User: What surface does this nanobody cover on its target, 50S ribosomal protein L32 from Verrucomicrobiae?

Target: MATTQERNQNRSRPTKSNSERRKRQAVHRKRLVALGMDEAVVALMSSKDVRDKLKRPAKVAKEFADKK

Starting nanobody: QVQLVESGGGSVQAGGSLRLSCAASGNTDSLKFLGWFRQGPGKEREGVASIYTRKGRAYYTDSVKGRFTISQDNAKNTIYLQMNSLKPEDTAMYFCAGIKKLEKDSDVLDALYYWGRGTQVTVSS

Computed backbone of the complex, before any changes:
Amino acid sequence: MATTQERNQNRSRPTKSNSERRKRQAVHRKRLVALGMDEAVVALMSSKDVRDKLKRPAKVAKEFADKK
Amino acid sequence: QVQLVESGGGSVQAGGSLRLSCAASGNTDSLKFLGWFRQGPGKEREGVASIYTRKGRAYYTDSVKGRFTISQDNAKNTIYLQMNSLKPEDTAMYFCAGIKKLEKDSDVLDALYYWGRGTQVTVSS
């Protein structure tokens, strides 16, 4: 995946931050599933909701430990 | 690759019902879930409902529980969204999504999802 710095000649505007942001979101969703959330529920969540849930990982783990 | 085609959108009065359809084609065996997402004017896309393709277990976001039902036609790779008791806040572009397993070889969010083009739902009061 190219960045604007590496592809100045093409005038394309994709950036490393966009690619890294998408990778980080995938990692965040995997973390929620590892904490006990159902994968189908995590798949429905927005990126903001995922980040907000990860602010309190112990709460997530407690909430879903008995409901699986 | 997977292709997803939505249909069934339209305009309806508050309290009304609509049924959306999504036909999935291509390598659909790679999908763990099919689901519905929506995006209202000026809002981020949000999940609505999803269904495990093999087991048929469904999940719903809180704002639609009791009003919307996701279902799957096991003879065809088609899912439906029955939307009852529609409210103006349900107005949005509705997208079908195919969702792959959260595995190590799926390192990027875009690699996890296939998206349809969307179908518009408008609920007037």
């Amino acid at each position: 995946m190219a960045t604007t710095q590496e592809r100045n000649q093409n005038r394309s505007r994709p950036t490393k931050s966009n690619s890294e942001r998408r990778k980080r979101q995938a990692v965040h969703r995997k973390r929620l599933v590892a904490l006990g959330m159902d994968e189908a529920v995590v798949a429905l969540m927005s990126s903001k909701d995922v980040r907000d849930k990860l602010k309190r990982p112990a709460k997530v783990a407690k909430e879903f430990a008995d409901k699986k | 690759q997977v292709q997803l085609v939505e249909s069934g959108g339209g305009s309806v009065q508050a309290g009304g019902s609509l049924r959306l359809s999504c036909a999935a084609s291509g390598n659909t065996d790679s999908l763990k879930f099919l689901g519905w997402f929506r995006q209202g004017p000026g809002k981020e896309r949000e999940g609505v409902a999803s269904i495990y393709t093999r087991k048929g277990r469904a999940y719903y976001t809180d704002s639609v529980k009791g009003r919307f039902t996701i279902s799957q036609d096991n003879a065809k790779n088609t899912i439906y969204l029955q939307m009852n008791s529609l409210k103006p806040e349900d107005t949005a572009m509705y997208f079908c999504a195919g969702i792959k397993k959260l595995e190590k070889d799926s390192d990027v969010l875009d690699a996890l999802y296939y998206w349809g083009r969307g179908t518009q739902v408008t609920v007037s009061s």

Reply: It covers two helical stretches. CDR3 reaches the target's basic Lys23, Arg29 and Lys30, while all three CDRs and the framework meet a patch running from acidic Asp38 and Glu39 to nonpolar Ala40, Val41, Ala43 and Leu44. Numbering is sequential along each chain. All structures and binding outcomes here come from computation, not measurement.

User: Call the best design so far the template. What does K100S/L102I do? Binder Lys100 has no steady partner, and Leu102 rests against target Arg29 and Glu39.

Reply: Computed binding goes down, and the mutant has no reliable placement. Isoleucine's branching near the backbone may fit poorly, but the two changes cannot be separated.

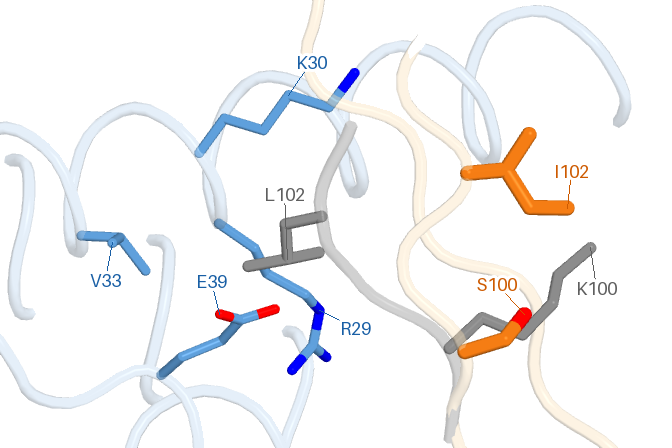
K100S/L102I is overlaid on the earlier pose, with old side chains gray, new ones orange, and target residues, including Arg29 and Glu39, blue. Each close-up shows one of several predicted models, with close polar atoms joined by dashes; only those that persist from model to model count as bonds in the text.

User: And E103Y/D110E? Binder Glu103 hydrogen-bonds through its backbone to target Lys30, and Asp110 grazes target Arg22.

Reply: The predicted effect is negative, so the starting template stays. The pose is uncertain, and the old contacts offer no clear explanation.

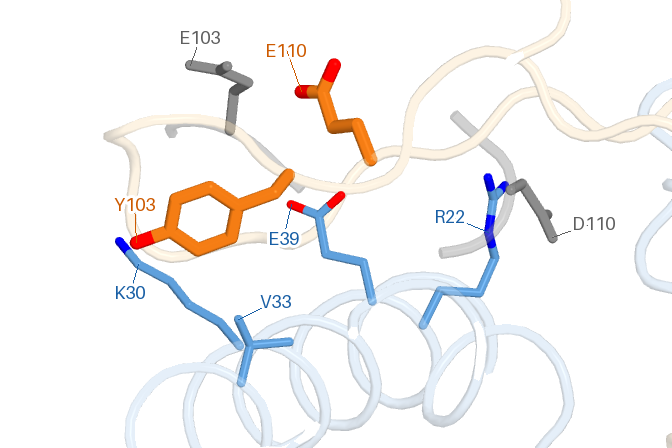
E103Y/D110E is shown with target Arg22, Lys30 and Glu39.

User: What about R57K/L109Y? Binder Arg57 only brushes target Asp38, as Leu109 does target Arg22.

Reply: Computed binding goes up, making this the template. Lys57 has no steady contact, but Tyr109 lies against target Gln25, Ala26 and Arg29, hydrogen-bonds to that arginine and pairs backbones with target Arg22. Binder Asp105 also gains a salt bridge to target Lys30. The ring's broader coverage of the helix probably helps, though it is not tested alone.

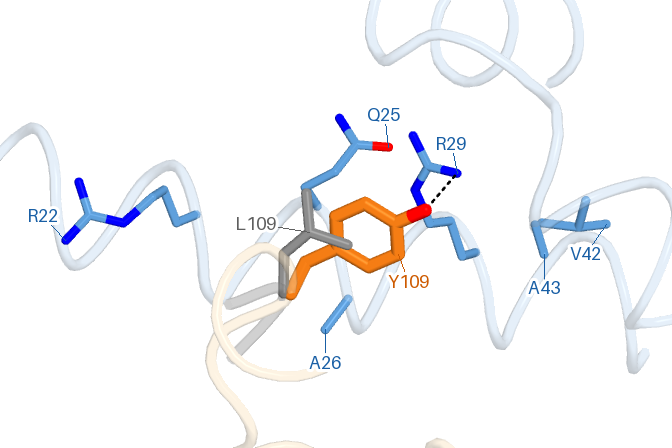
L109Y is shown with target Arg22, Gln25, Ala26 and Arg29.

User: How does Y52S/D107N fare? Binder Tyr52 in CDR2 hydrogen-bonds to target Asp38 and covers Ala40, while Asp107 skims target Lys23 and Ala26.

Reply: It is predicted to be very harmful, with no dependable pose. Serine keeps a hydroxyl but likely lacks the reach and surface of the ring.

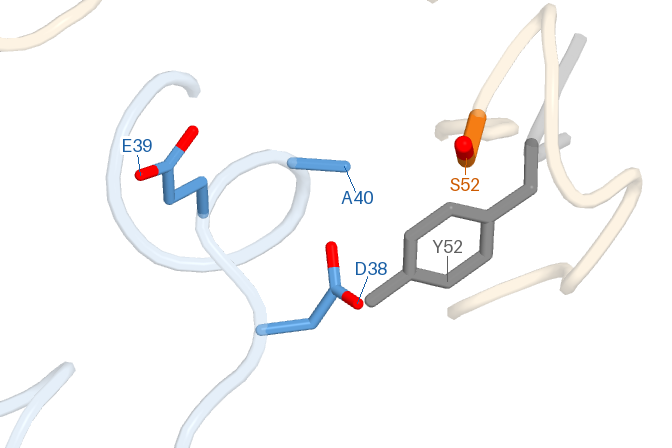
Y52S is shown with target Asp38, Glu39 and Ala40.

User: Consider F33Y/Y52I/D110Y/Y113M. Binder Phe33 and Tyr52 together cover target Asp38, Glu39, Ala40 and Ala43. Asp110 meets target Arg22, and Tyr113 hydrogen-bonds to the backbone of target Ala43.

Reply: This mutant is far inferior by the score and cannot be placed confidently. Neither isoleucine nor methionine can replace a tyrosine hydroxyl, which may contribute.

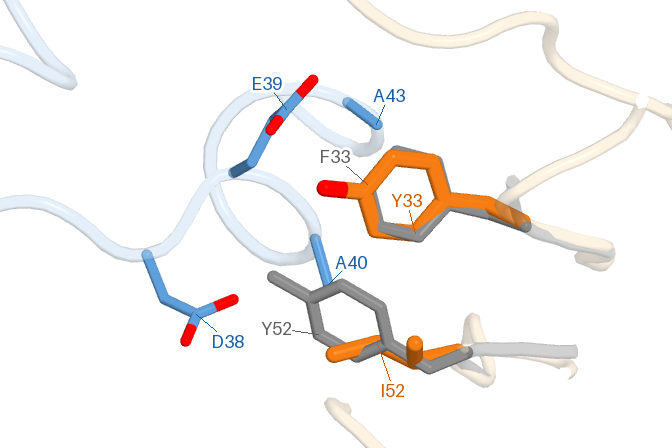
F33Y/Y52I is overlaid on the earlier pose near target Asp38, Glu39, Ala40 and Ala43.

User: And S50Y/D107Y/V108D? Binder Ser50 bonds to the target's Ala40 backbone and touches its Leu44. Asp107 has only glancing contacts, and Val108 meets target Arg22 and Lys23.

Reply: Computed binding drops sharply, leaving no trustworthy pose. Tyrosine may be too bulky where serine sits so near the target backbone, though the CDR3 changes could also matter.

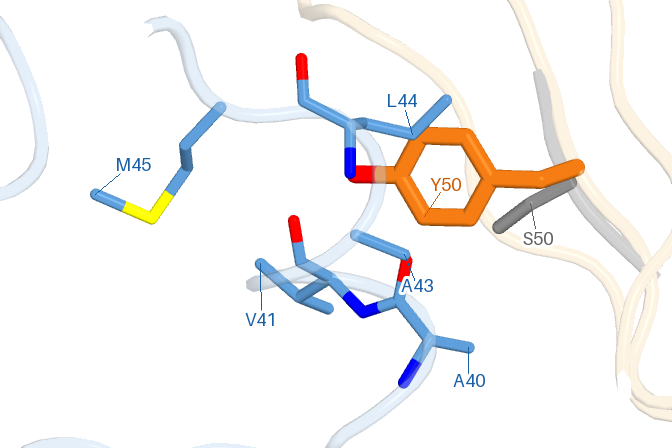
S50Y is overlaid on the earlier pose near target Ala40 and Leu44.

User: What of F33L/K55T/L102H/D105S? Binder Phe33 covers target Glu39, Ala40 and Ala43, and Lys55 has no steady partner. Leu102 touches target Ala26, Arg29 and Lys30, and Asp105 pairs with that lysine.

Reply: The set is predicted to boost binding and becomes the template. His102 hydrogen-bonds to target Lys30, perhaps offsetting the salt bridge that Ser105 cannot make. Thr55 stays free, and Leu33 keeps only target Ala40, whose backbone gains a bond from binder Tyr52. No single change can take the credit.

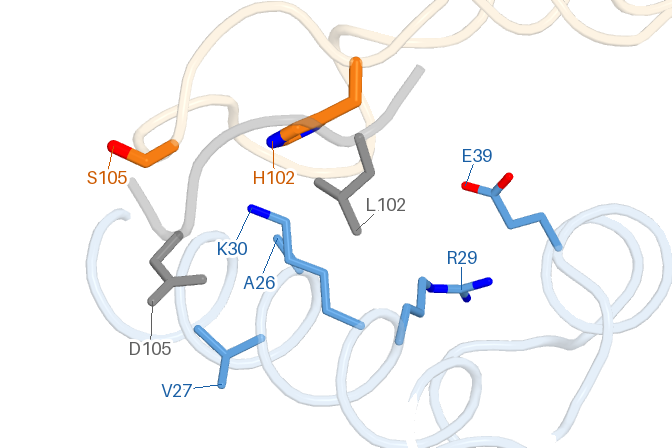
L102H/D105S is shown with target Ala26, Arg29 and Lys30.

User: What happens with Y52R/T53I/H102L? Binder Tyr52 bonds to target Asp38 and Ala40, Thr53 has no regular contact, and His102 holds target Lys30.

Reply: The predicted effect is strongly negative, and the pose is unresolved. Arginine looks suited to an acidic patch, but its charge may not repay the loss of the tyrosine and histidine contacts.

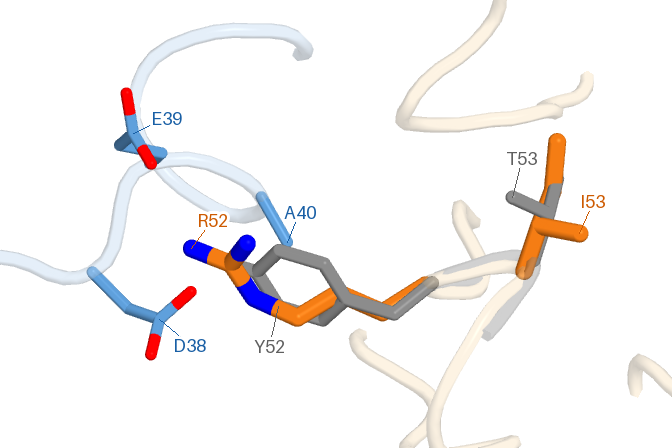
Y52R/T53I is overlaid on the earlier pose near target Asp38, Glu39 and Ala40.

User: And E103Y/V108A? Binder Glu103 now lacks a steady partner, while Val108 leans on target Arg22.

Reply: The pair is predicted to diminish binding. Tyr103 reaches target Lys30 and Ala108 keeps target Arg22, but binder His102 stops packing against that lysine and Tyr109 loses its bond to target Arg29. The new ring may displace more useful contacts.

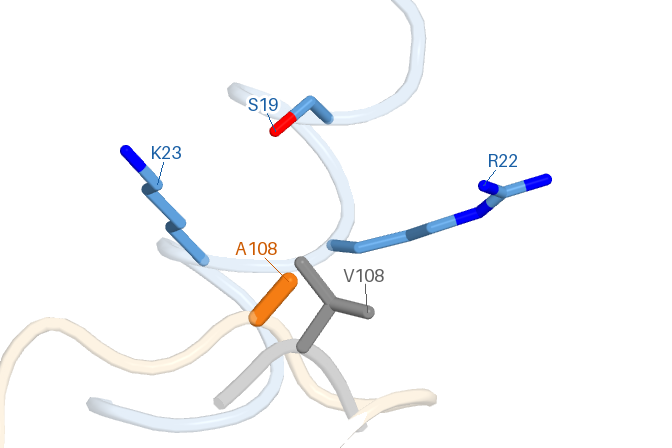
V108A is shown with target Ser19, Arg22 and Lys23.

User: How about S50V/Y52R/Y59T, all in CDR2? Binder Ser50 bonds to the backbone of target Ala40. Both tyrosines bond to target Asp38, and Tyr59 also covers the target's Ala40 and Val41.

Reply: It is inferior by the score. Arg52 forms salt bridges with target Asp38 and Glu39, and Val50 and Thr59 meet the nonpolar patch. These apparently fail to make up for the original hydrogen bonds and rings.

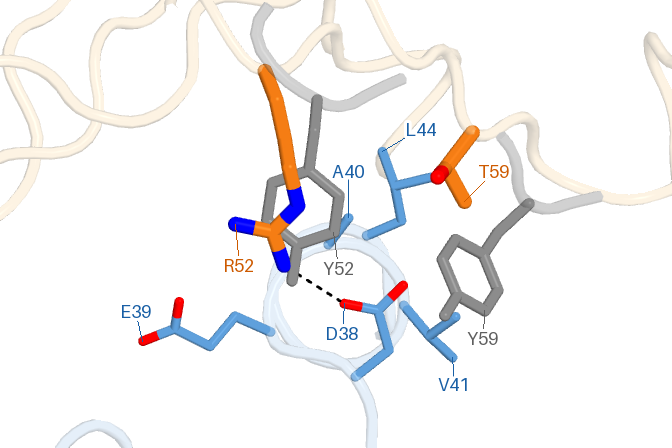
Y52R/Y59T is shown with target Asp38, Glu39, Val41 and Leu44.

User: What does Y52D/Y59F do to those same two partners of target Asp38?

Reply: Computed binding goes down steeply, with no credible pose. Aspartate probably repels the acidic patch, and phenylalanine lacks the bonding hydroxyl.

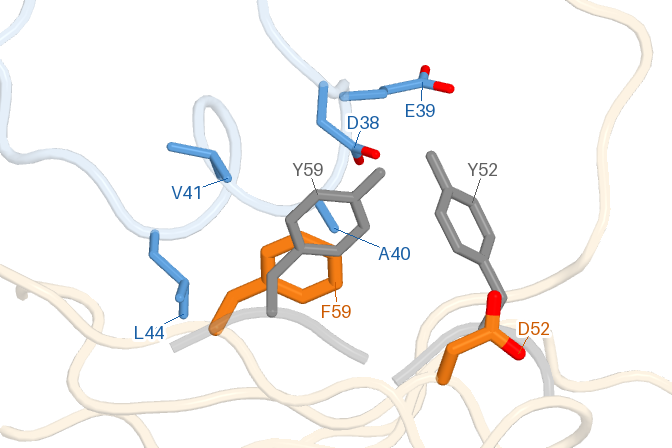
Y52D/Y59F is shown with target Asp38, Glu39, Ala40 and Val41.

User: And K101I/V108A? Binder Lys101 has no lasting contact, and Val108 still meets target Arg22.

Reply: This pair is predicted to be helpful and joins the template. Ile101 only grazes target Glu39, but CDR3 shifts along the helix. Ala108 now meets target Ala26 and Val27, while binder Glu103, Ser106 and Tyr109 engage target Lys30, the glutamate through a salt bridge. Since V108A also appears in an inferior mutant, its partner change seems to matter. Removing Lys101's charge may ease the approach to a basic helix.

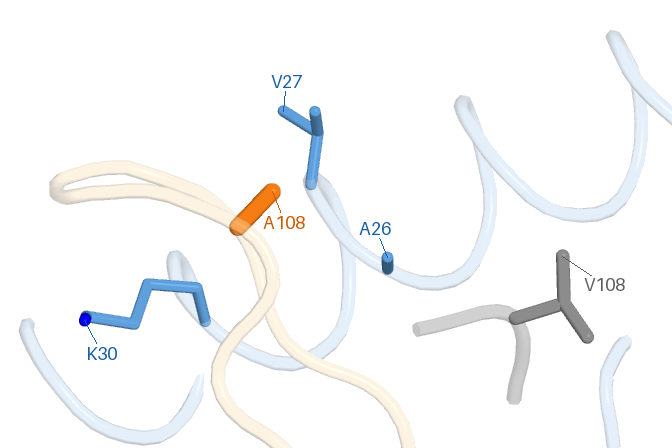
V108A is shown with target Ala26, Val27 and Lys30, with the old binder overlaid on the new pose.

User: What about L33R/Y59H/Y109F/Y113F? Binder Leu33 touches target Ala40, and Tyr109 covers target Lys30 and Val33. Tyr59 and Tyr113 bond to target Asp38 and Ala43, respectively.

Reply: It is predicted to diminish binding greatly, and its placement is unclear. A charge facing alanine and the missing hydroxyls are both plausible causes.

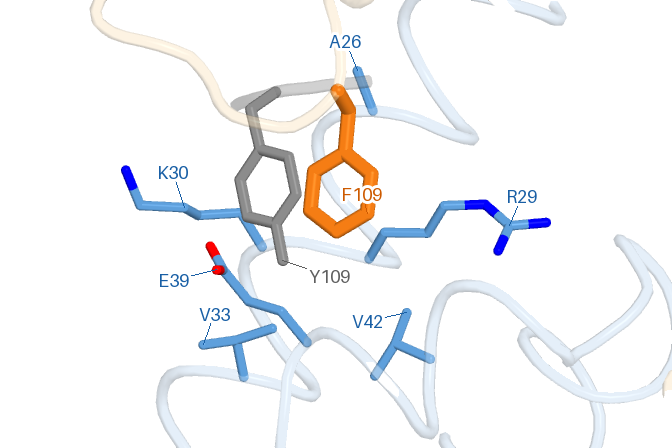
Y109F is overlaid on the earlier pose near target Ala26, Lys30 and Val33.

User: Consider L33R/I99W/S106Q/Y113H. Binder Leu33 meets target Ala40, Ile99 and Tyr113 meet target Ala43, and the Ser106 backbone bonds to target Lys30.

Reply: The score puts this mutant far below the template, and no convincing pose emerges. Arginine and tryptophan may crowd the close fit around the two alanines.

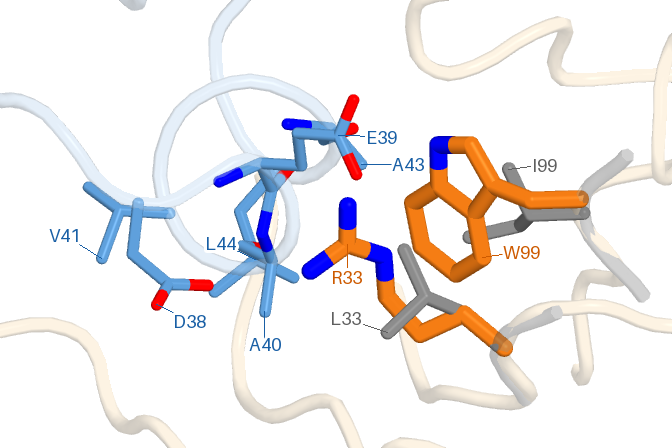
L33R/I99W is overlaid on the earlier pose near target Ala40 and Ala43.

User: And L33F/D107E/A108V? Binder Leu33 sits on target Ala40, Asp107 skims target Val27 and Lys30, and Ala108 meets target Ala26 and Val27.

Reply: The predicted effect is severely negative, although two changes restore starting residues. With no reliable pose the cause is uncertain, but the shifted interface may no longer have room for them.

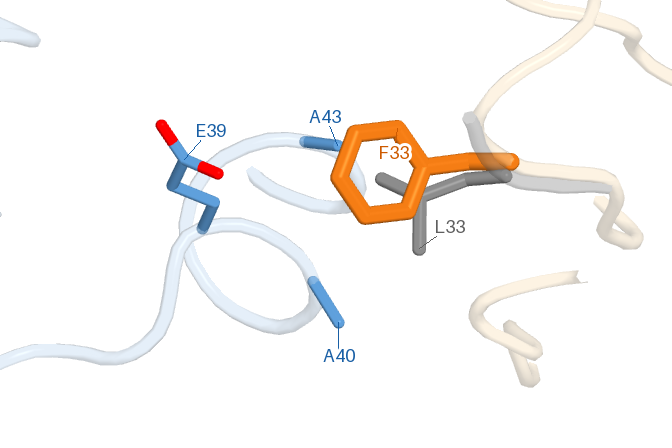
L33F is overlaid on the earlier pose near target Glu39, Ala40 and Ala43.

User: How does Y109L/D110E/A111L fare? Binder Tyr109 covers target Lys30 and Val33 and pairs backbones with target Ala26. Asp110 brushes that alanine, and Ala111 has no steady contact.

Reply: Computed binding rises, giving a new template. Leu109 keeps the backbone bond and meets target Arg29, Lys30 and Glu39, while Glu110 stays peripheral. Leu111 touches target Arg29 and Ala43, so it spans both helices. That added packing may explain the gain, even though binder Glu103 now sits near the like-charged target Glu39.

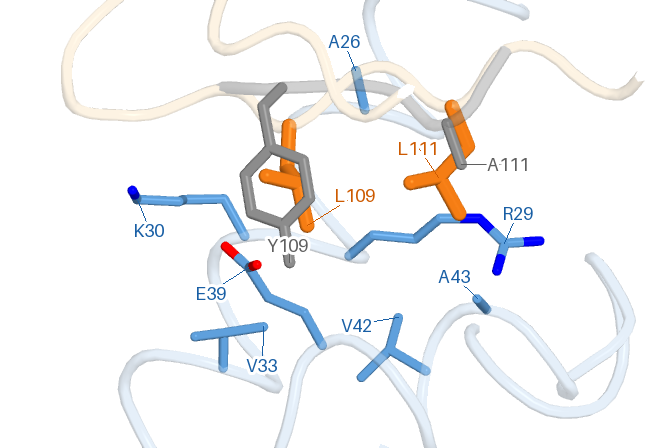
Y109L/A111L is shown with target Ala26, Arg29, Lys30 and Ala43.

User: What of K32Y/L33N in CDR1? Binder Lys32 forms a salt bridge with target Glu39, and Leu33 rests on target Ala40.

Reply: The pair is predicted to be highly harmful, with no settled pose. Losing a charge pair and a nonpolar contact together is the likely cost.

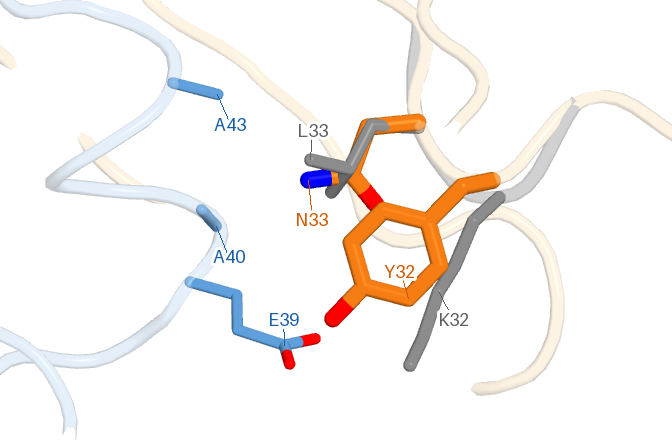
K32Y/L33N is overlaid on the earlier pose near target Glu39 and Ala40.

User: And L33I/E103Y? Binder Leu33 touches target Ala40, while Glu103 pairs with target Lys30 and lies near target Glu39.

Reply: It is predicted to be harmless but no real gain, so the template stays. Ile33 meets target Glu39 and Ala40, and Tyr103 lies against target Lys30 and bonds to Glu39. Relief from repulsion may be balanced by the loss of the salt bridge and of binder Tyr52's hold on target Asp38.

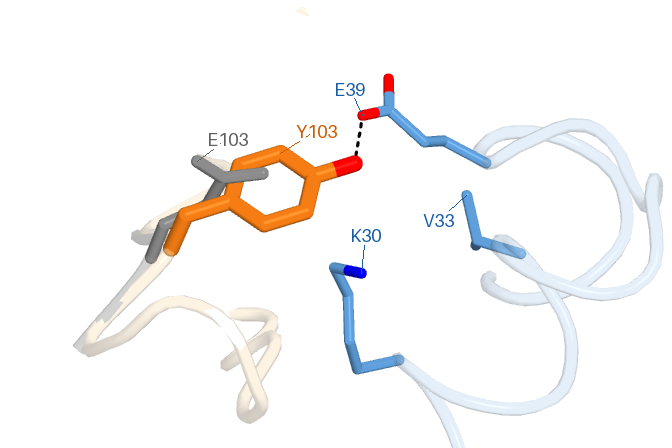
E103Y is shown with target Lys30, Val33 and Glu39.

User: What about K32N/Y59N/A108K/Y113F? In order, those binder residues contact target Glu39, Asp38, Ala26 and Ala43.

Reply: Computed binding falls a long way, and the mutant has no dependable placement. Three polar contacts are probably disrupted, and lysine may suit the basic helix poorly.

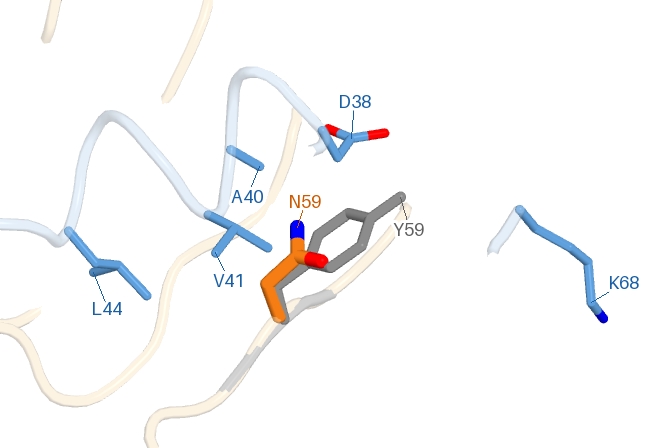
Y59N is overlaid on the earlier pose near target Asp38, Ala40 and Val41.

User: Which design is best overall, and what does this target want?

Reply: The current template is far superior to the start by the score and has a confidently predicted interface. It carries F33L/K55T/R57K/K101I/L102H/D105S/V108A/D110E/A111L, with position 109 back at leucine.

Best design: QVQLVESGGGSVQAGGSLRLSCAASGNTDSLKLLGWFRQGPGKEREGVASIYTRTGKAYYTDSVKGRFTISQDNAKNTIYLQMNSLKPEDTAMYFCAGIKIHEKSSDALELLYYWGRGTQVTVSS

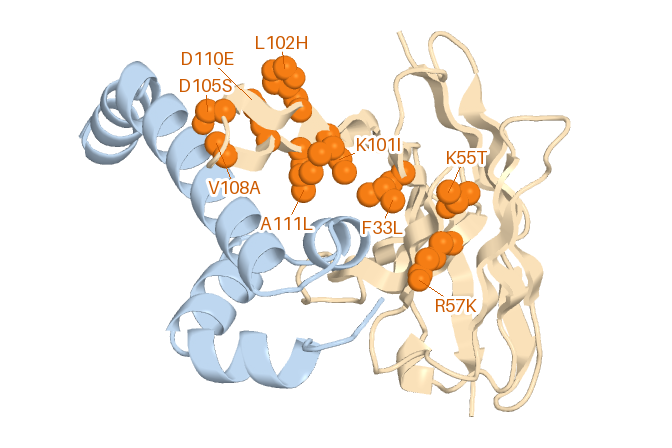
The final complex has the target in pale blue, the binder in pale orange and side chains that differ from the start as orange spheres.

On the acidic and nonpolar patch, the predictions favor binder Tyr52 and Tyr59 bonding to target Asp38, and a positive Lys32 facing target Glu39. They retain the hydroxyls of a small Ser50 and of Tyr113 for the target backbone. Aliphatic residues at binder positions 33 and 99 cover target Ala40 and Ala43, while framework Phe37 and Gly47 hold target Leu44.

On the basic helix, they favor a small Ala108 and nonpolar Leu109 and Leu111 in CDR3, with Ile101 resting against target Glu39. Target Lys30 accepts binder Glu103, or tyrosine there when paired with L33I in this design.

Mutants that replace the CDR2 tyrosines or Tyr113, add bulk at binder position 50 or 99, or put a polar or charged residue at 33 or 108 are all predicted to bind less well. Because every mutant combines changes, these preferences for single positions remain inferences.